# Designing a minibinder for an SRPBCC family protein

The target is a bacterial SRPBCC family protein.

Target sequence: MVTWHEEKRLDVPIEEAWHIFDRDRLQRLIPGVVQHEVIERKPGVVGSTYRQTYMQGNRLETYIVTDLAYTNQPDFKQNTIGFTLAKIFKLEMTFTLKRLDEKSCQLIYTGKNEGANFVGRSLLSLGGERETEKIVQELLRRVEEEASQLRT

Starting binder: DDERFAGGNPDVSPREFYEYVAKKSPKMAALLVKMGDPNAELTEEDEKELQKQKRLFEGTGVNDYLAFLFQHPGYFSEDFTEEDMKEIARAAQ

Every structure and binding outcome here is predicted by computer, not measured.

## Design 1

G36N with P38L: good idea or bad idea for binding?

Prediction: bad idea; binding drops. N36, in helix 2, trades glycine's backbone hydrogen bond to target R121 for side-chain bonds to R121 and S122. Loop residue L38 loses proline's contact with R121, and binder V33 leaves target F118. The larger side chains may disturb a close fit.

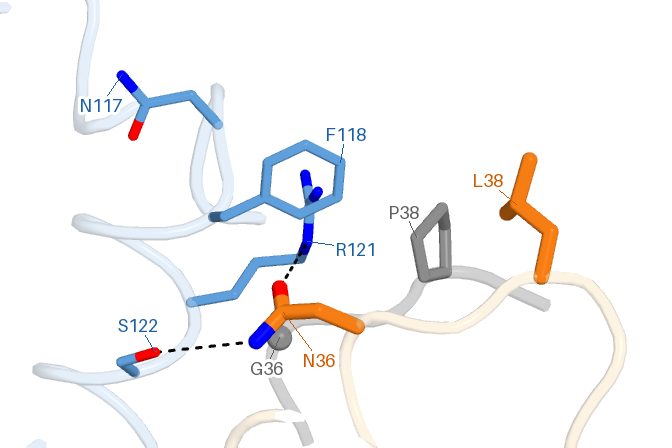
G36N and P38L beside target F118, R121 and S122, with old side chains gray, new ones orange and target residues blue. Here and below, any dashes link polar atoms that lie close in one sampled model; only those that persist from model to model count as bonds in the text.

## Design 2

Are K54E, Q71M and P73Q together neutral for binding?

Prediction: no, they are very detrimental. In the incumbent, still the starting binder, K54 hydrogen-bonds to the backbone of target S125 and L126, Q71's backbone bonds to target Y54, and P73 nestles against target L85, A86, I88 and F89. Charge reversal or lost hydrophobic packing could be responsible, but the new pose is too uncertain to tell.

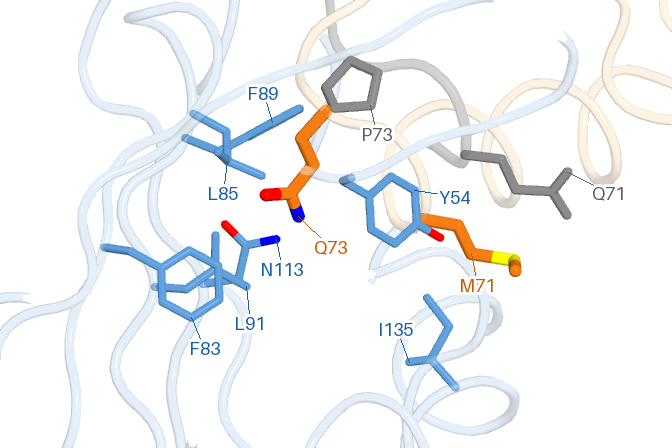
P73Q and Q71M near target Y54, L85 and F89.

## Design 3

Do D37V, E82V and M85T affect binding?

Prediction: they seem to; binding weakens. Positions 37 and 82 keep similar contacts. In helix 5, M85 reaches target F118, V119 and S122, while T85 reaches only F118. The shorter, more polar threonine probably covers this largely greasy patch less well.

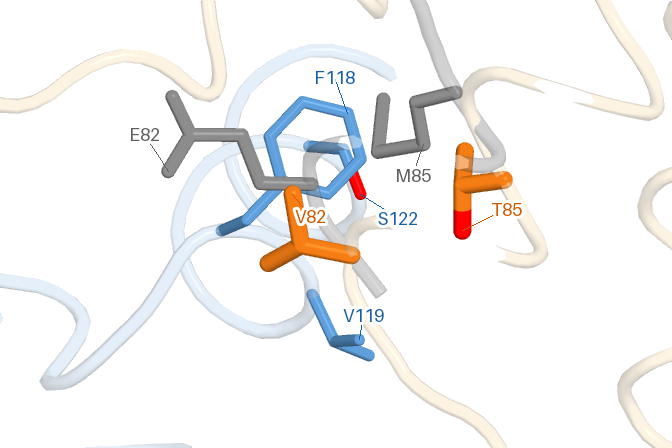
M85T and E82V beside target F118, V119 and S122.

## Design 4

Would N63Y, D64E and F70N, all in helix 4, be a good idea?

Prediction: yes, affinity rises, and this becomes the incumbent. The pose shifts. Binder position 63 exchanges a hydrogen bond to target R130 for packing against L126, G128 and E131. E64 now touches target E131 despite their like charges. N70 gives up phenylalanine's contacts around target F89, L123 and L124, but hydrogen-bonds to N113 and T132. Binder D11 and E16 also gain salt bridges to target R59. No single replacement can take the credit.

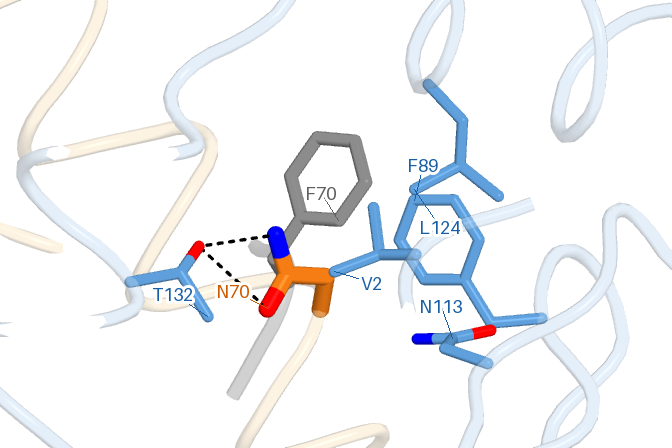
F70N near target F89, N113 and T132, with the old binder superimposed on the new pose.

## Design 5

Is the combination M35L, L66F and F68L neutral?

Prediction: no, binding suffers badly. L35 keeps methionine's contact with target S125. In helix 4, F66 spreads onto target L124, G127, G128 and E131 but leaves L126, while L68 loses the ring's contacts with target Y54 and Q56. The pose moves and both salt bridges to target R59 break, perhaps because F66 needs more room.

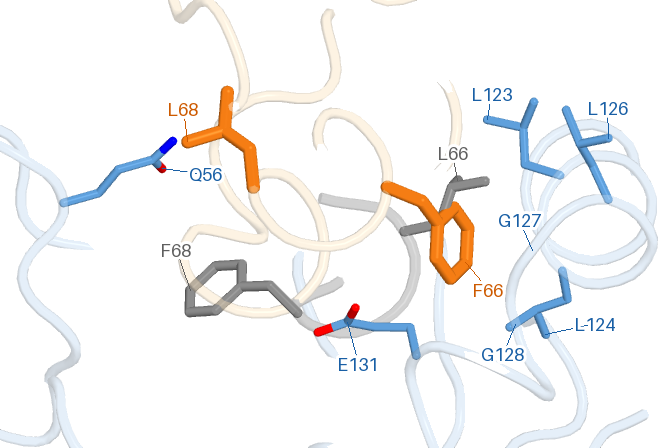
L66F and F68L near target Q56, L123, L124 and E131.

## Design 6

Does P10F change how well the binder binds?

Prediction: it doesn't appear to, so the incumbent stays. Loop residue P10 rests against target Q56, which phenylalanine only grazes. That contact apparently contributes little, or small changes elsewhere compensate.

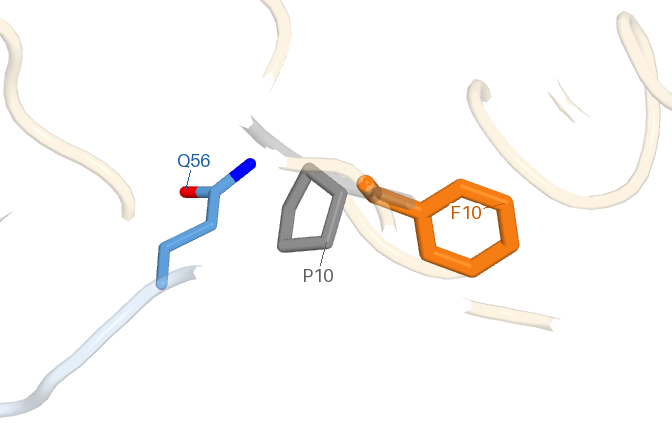
P10F beside target Q56.

## Design 7

R4L, Y18F and F68K: good idea or bad?

Prediction: good idea; binding improves, and all three enter the incumbent. Binder positions 4 and 18 make no steady target contact before or after. Position 68 moves from target Y54 and Q56 to I135, where lysine's hydrocarbon stem can lie against a nonpolar side chain. That may help, though the other replacements could act indirectly.

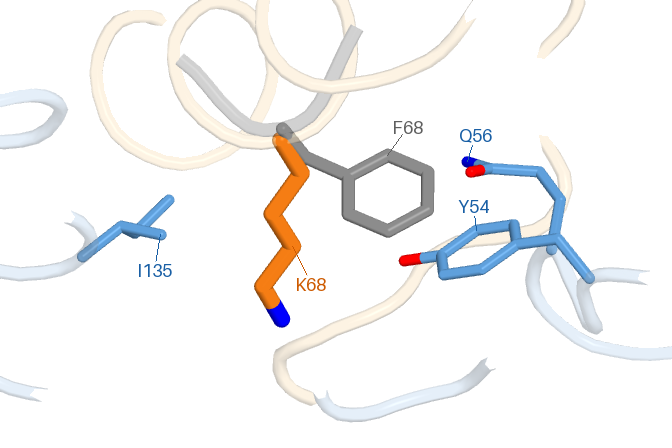
F68K near target Y54, Q56 and I135.

## Design 8

Is G7N a neutral change?

Prediction: no, it is beneficial, and this design becomes the incumbent. Neither residue at this loop position holds on to the target, and binder Q71 loses its contact with target T132. The contacts do not explain the gain.

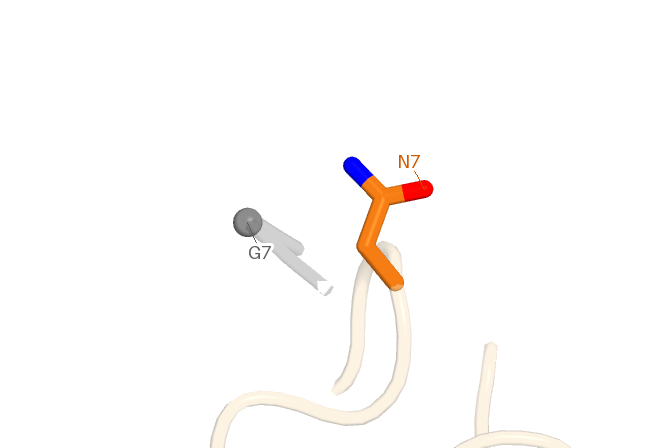
G7N with the old binder superimposed on the new pose and no target residue near enough to draw.

## Design 9

Do D11S, L66F and K68R make a difference?

Prediction: they seem to; binding declines. Loop residue S11 keeps aspartate's hydrogen bond to the backbone of target N58 but loses G57 and R59. F66 adds target L123 and L124 to its L126 contact, and R68 stays on target I135. Phenylalanine at 66 again accompanies a loss, although it is never tested alone.

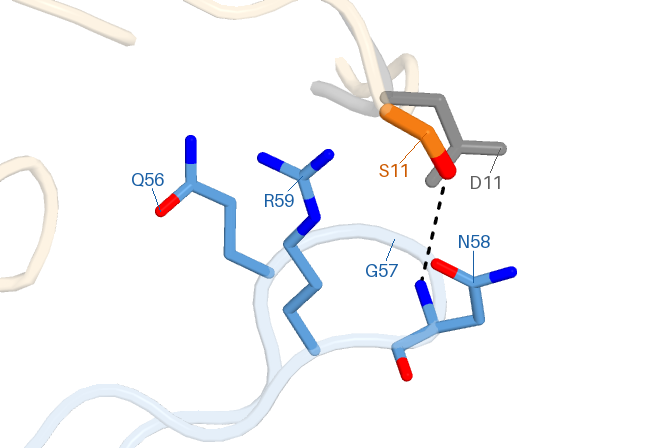
D11S beside target Q56, G57, N58 and R59.

## Design 10

Are P10W, L66N and H72M a good idea or a bad one?

Prediction: neither, really; binding holds steady, and the incumbent remains. W10 loses target Q56, and loop position 72 moves from target Y54 to I135. N66 keeps target L126 while hydrogen-bonding to the backbone of L123 and G127. Those bonds may offset binder D11's lost contacts with target G57, N58 and R59.

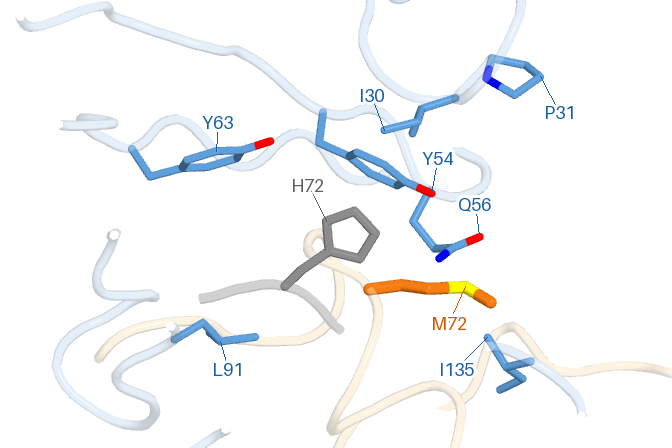
H72M near target Y54, Q56 and I135.

## Design 11

Would P38E, K68Y and E82F be neutral?

Prediction: no, binding falls sharply. E38 loses proline's contact with target R121, despite offering an opposite charge. Y68 leaves target I135 for Y54 and Q56, where phenylalanine once sat, and F82 still meets target F118. Both vacated contacts are plausible causes.

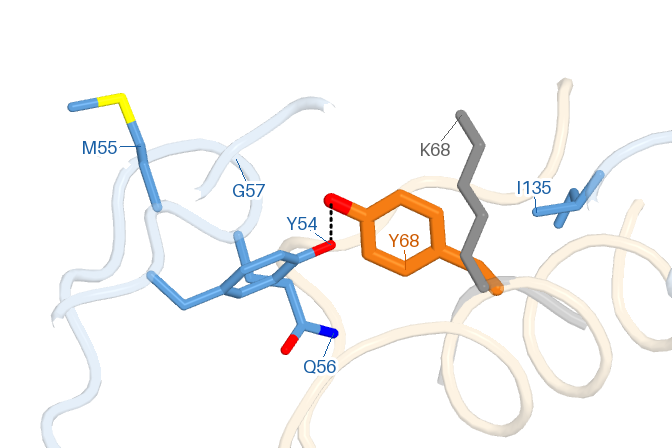
K68Y near target Y54, Q56 and I135.

## Design 12

Do N70Y, Q71D and E82S affect binding?

Prediction: they seem to; it weakens greatly. Y70 abandons the hydrogen bonds to target N113 and T132 for roughly the site F70 occupied, around target F89 and L124. D71 loses glutamine's contact with target W4, while S82 stays on target F118. The pose shifts, suggesting that a large ring at 70 favors a different arrangement.

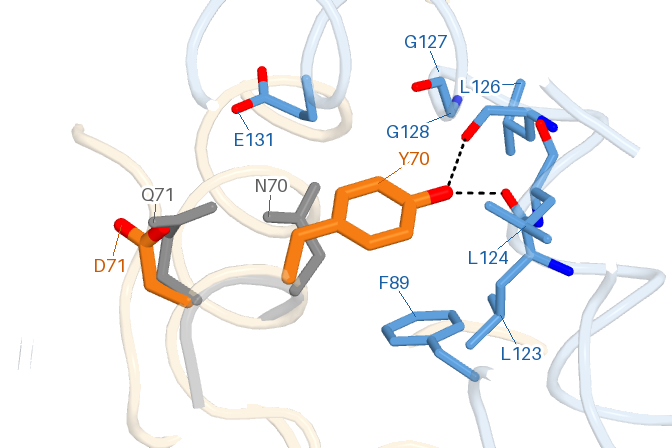
N70Y and Q71D near target F89, L124 and E131, with the old binder superimposed on the new pose.

## Design 13

What about G36K: good idea or bad?

Prediction: bad idea; affinity drops steeply. Lysine touches target F118, R121 and S122 but loses glycine's backbone hydrogen bond to R121. Farther off, binder E16 loses its salt bridge to target R59. Together with G36N, this suggests there is little room for a side chain here, and a positive charge beside arginine may add repulsion.

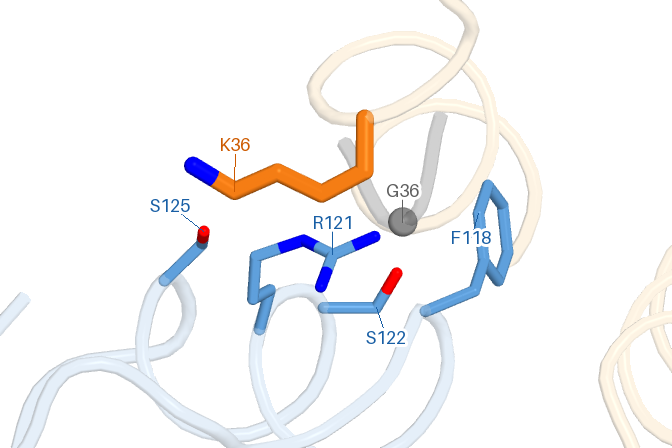
G36K beside target F118, R121, S122 and S125.

## Design 14

Are E16D, V33A and Y63F neutral together?

Prediction: no, they are detrimental. In helix 1, D16 loses the salt bridge to target R59, and in helix 2, A33 only brushes target F118. Binder F63 preserves tyrosine's contacts, so the two shortened side chains are the likelier culprits.

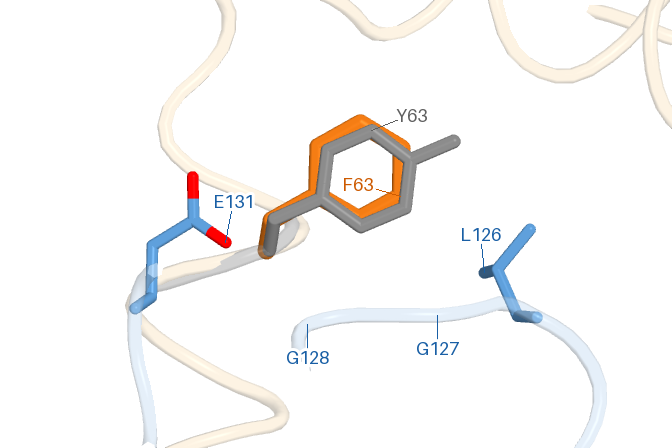
Y63F beside target L126, G127, G128 and E131.

## Design 15

Does Y63P alter binding?

Prediction: it seems to; binding becomes much weaker. The binder's tyrosine covers target L126, G127, G128 and E131, whereas proline touches only E131. A flat ring probably suits this exposed glycine backbone, and proline may also distort helix 4.

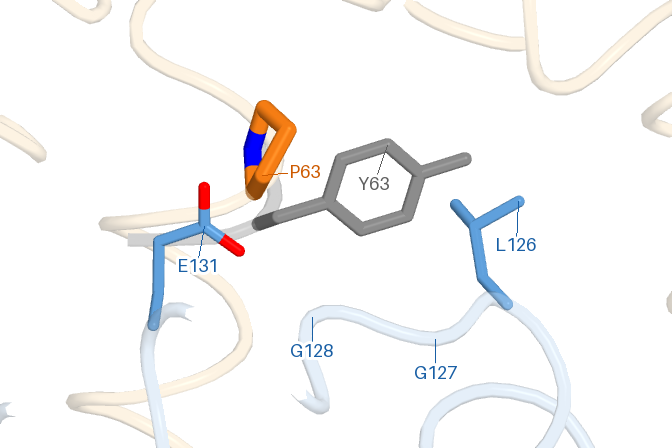
Y63P beside target L126, G127, G128 and E131.

## What the target wants

The best overall is design 8, carrying R4L, G7N, Y18F, N63Y, D64E, F68K and F70N. Its modelled interface is confident, and its predicted binding is far better than the starting binder's.

Final binder: DDELFANGNPDVSPREFFEYVAKKSPKMAALLVKMGDPNAELTEEDEKELQKQKRLFEGTGVYEYLAKLNQHPGYFSEDFTEEDMKEIARAAQ

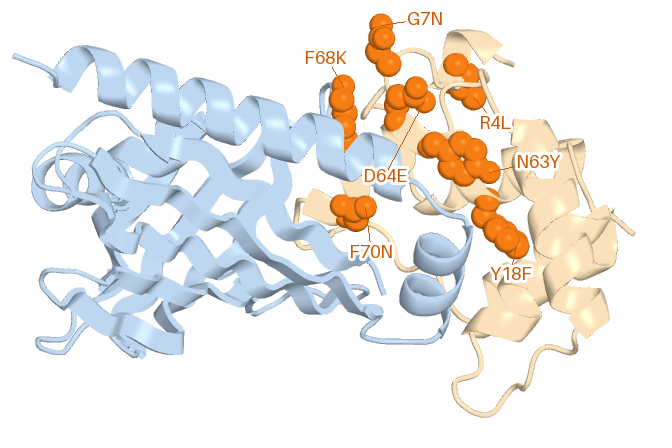
The final complex, with the target pale blue, the binder pale orange and side chains changed from the start as orange spheres.

The predictions favor hydrophobic cover for the target's F118 to L126 helix: binder V33 and M85 against F118, and binder F17, M28, L32 and L66 around L126. They favor glycine at binder position 36, proline at 38 and an aromatic ring at 63 over target G127 and G128.

They also favor a small hydrogen-bonding residue at binder position 70 for target N113 and T132, lysine at 68 against target I135, and an acid at 16 long enough to reach target R59. Most of these preferences come from grouped replacements and remain tentative.

The clearest changes to avoid are G36K and Y63P, each predicted to be very costly alone. Rings at binder positions 66, 68 and 70 also look unfavorable, even where they add contacts.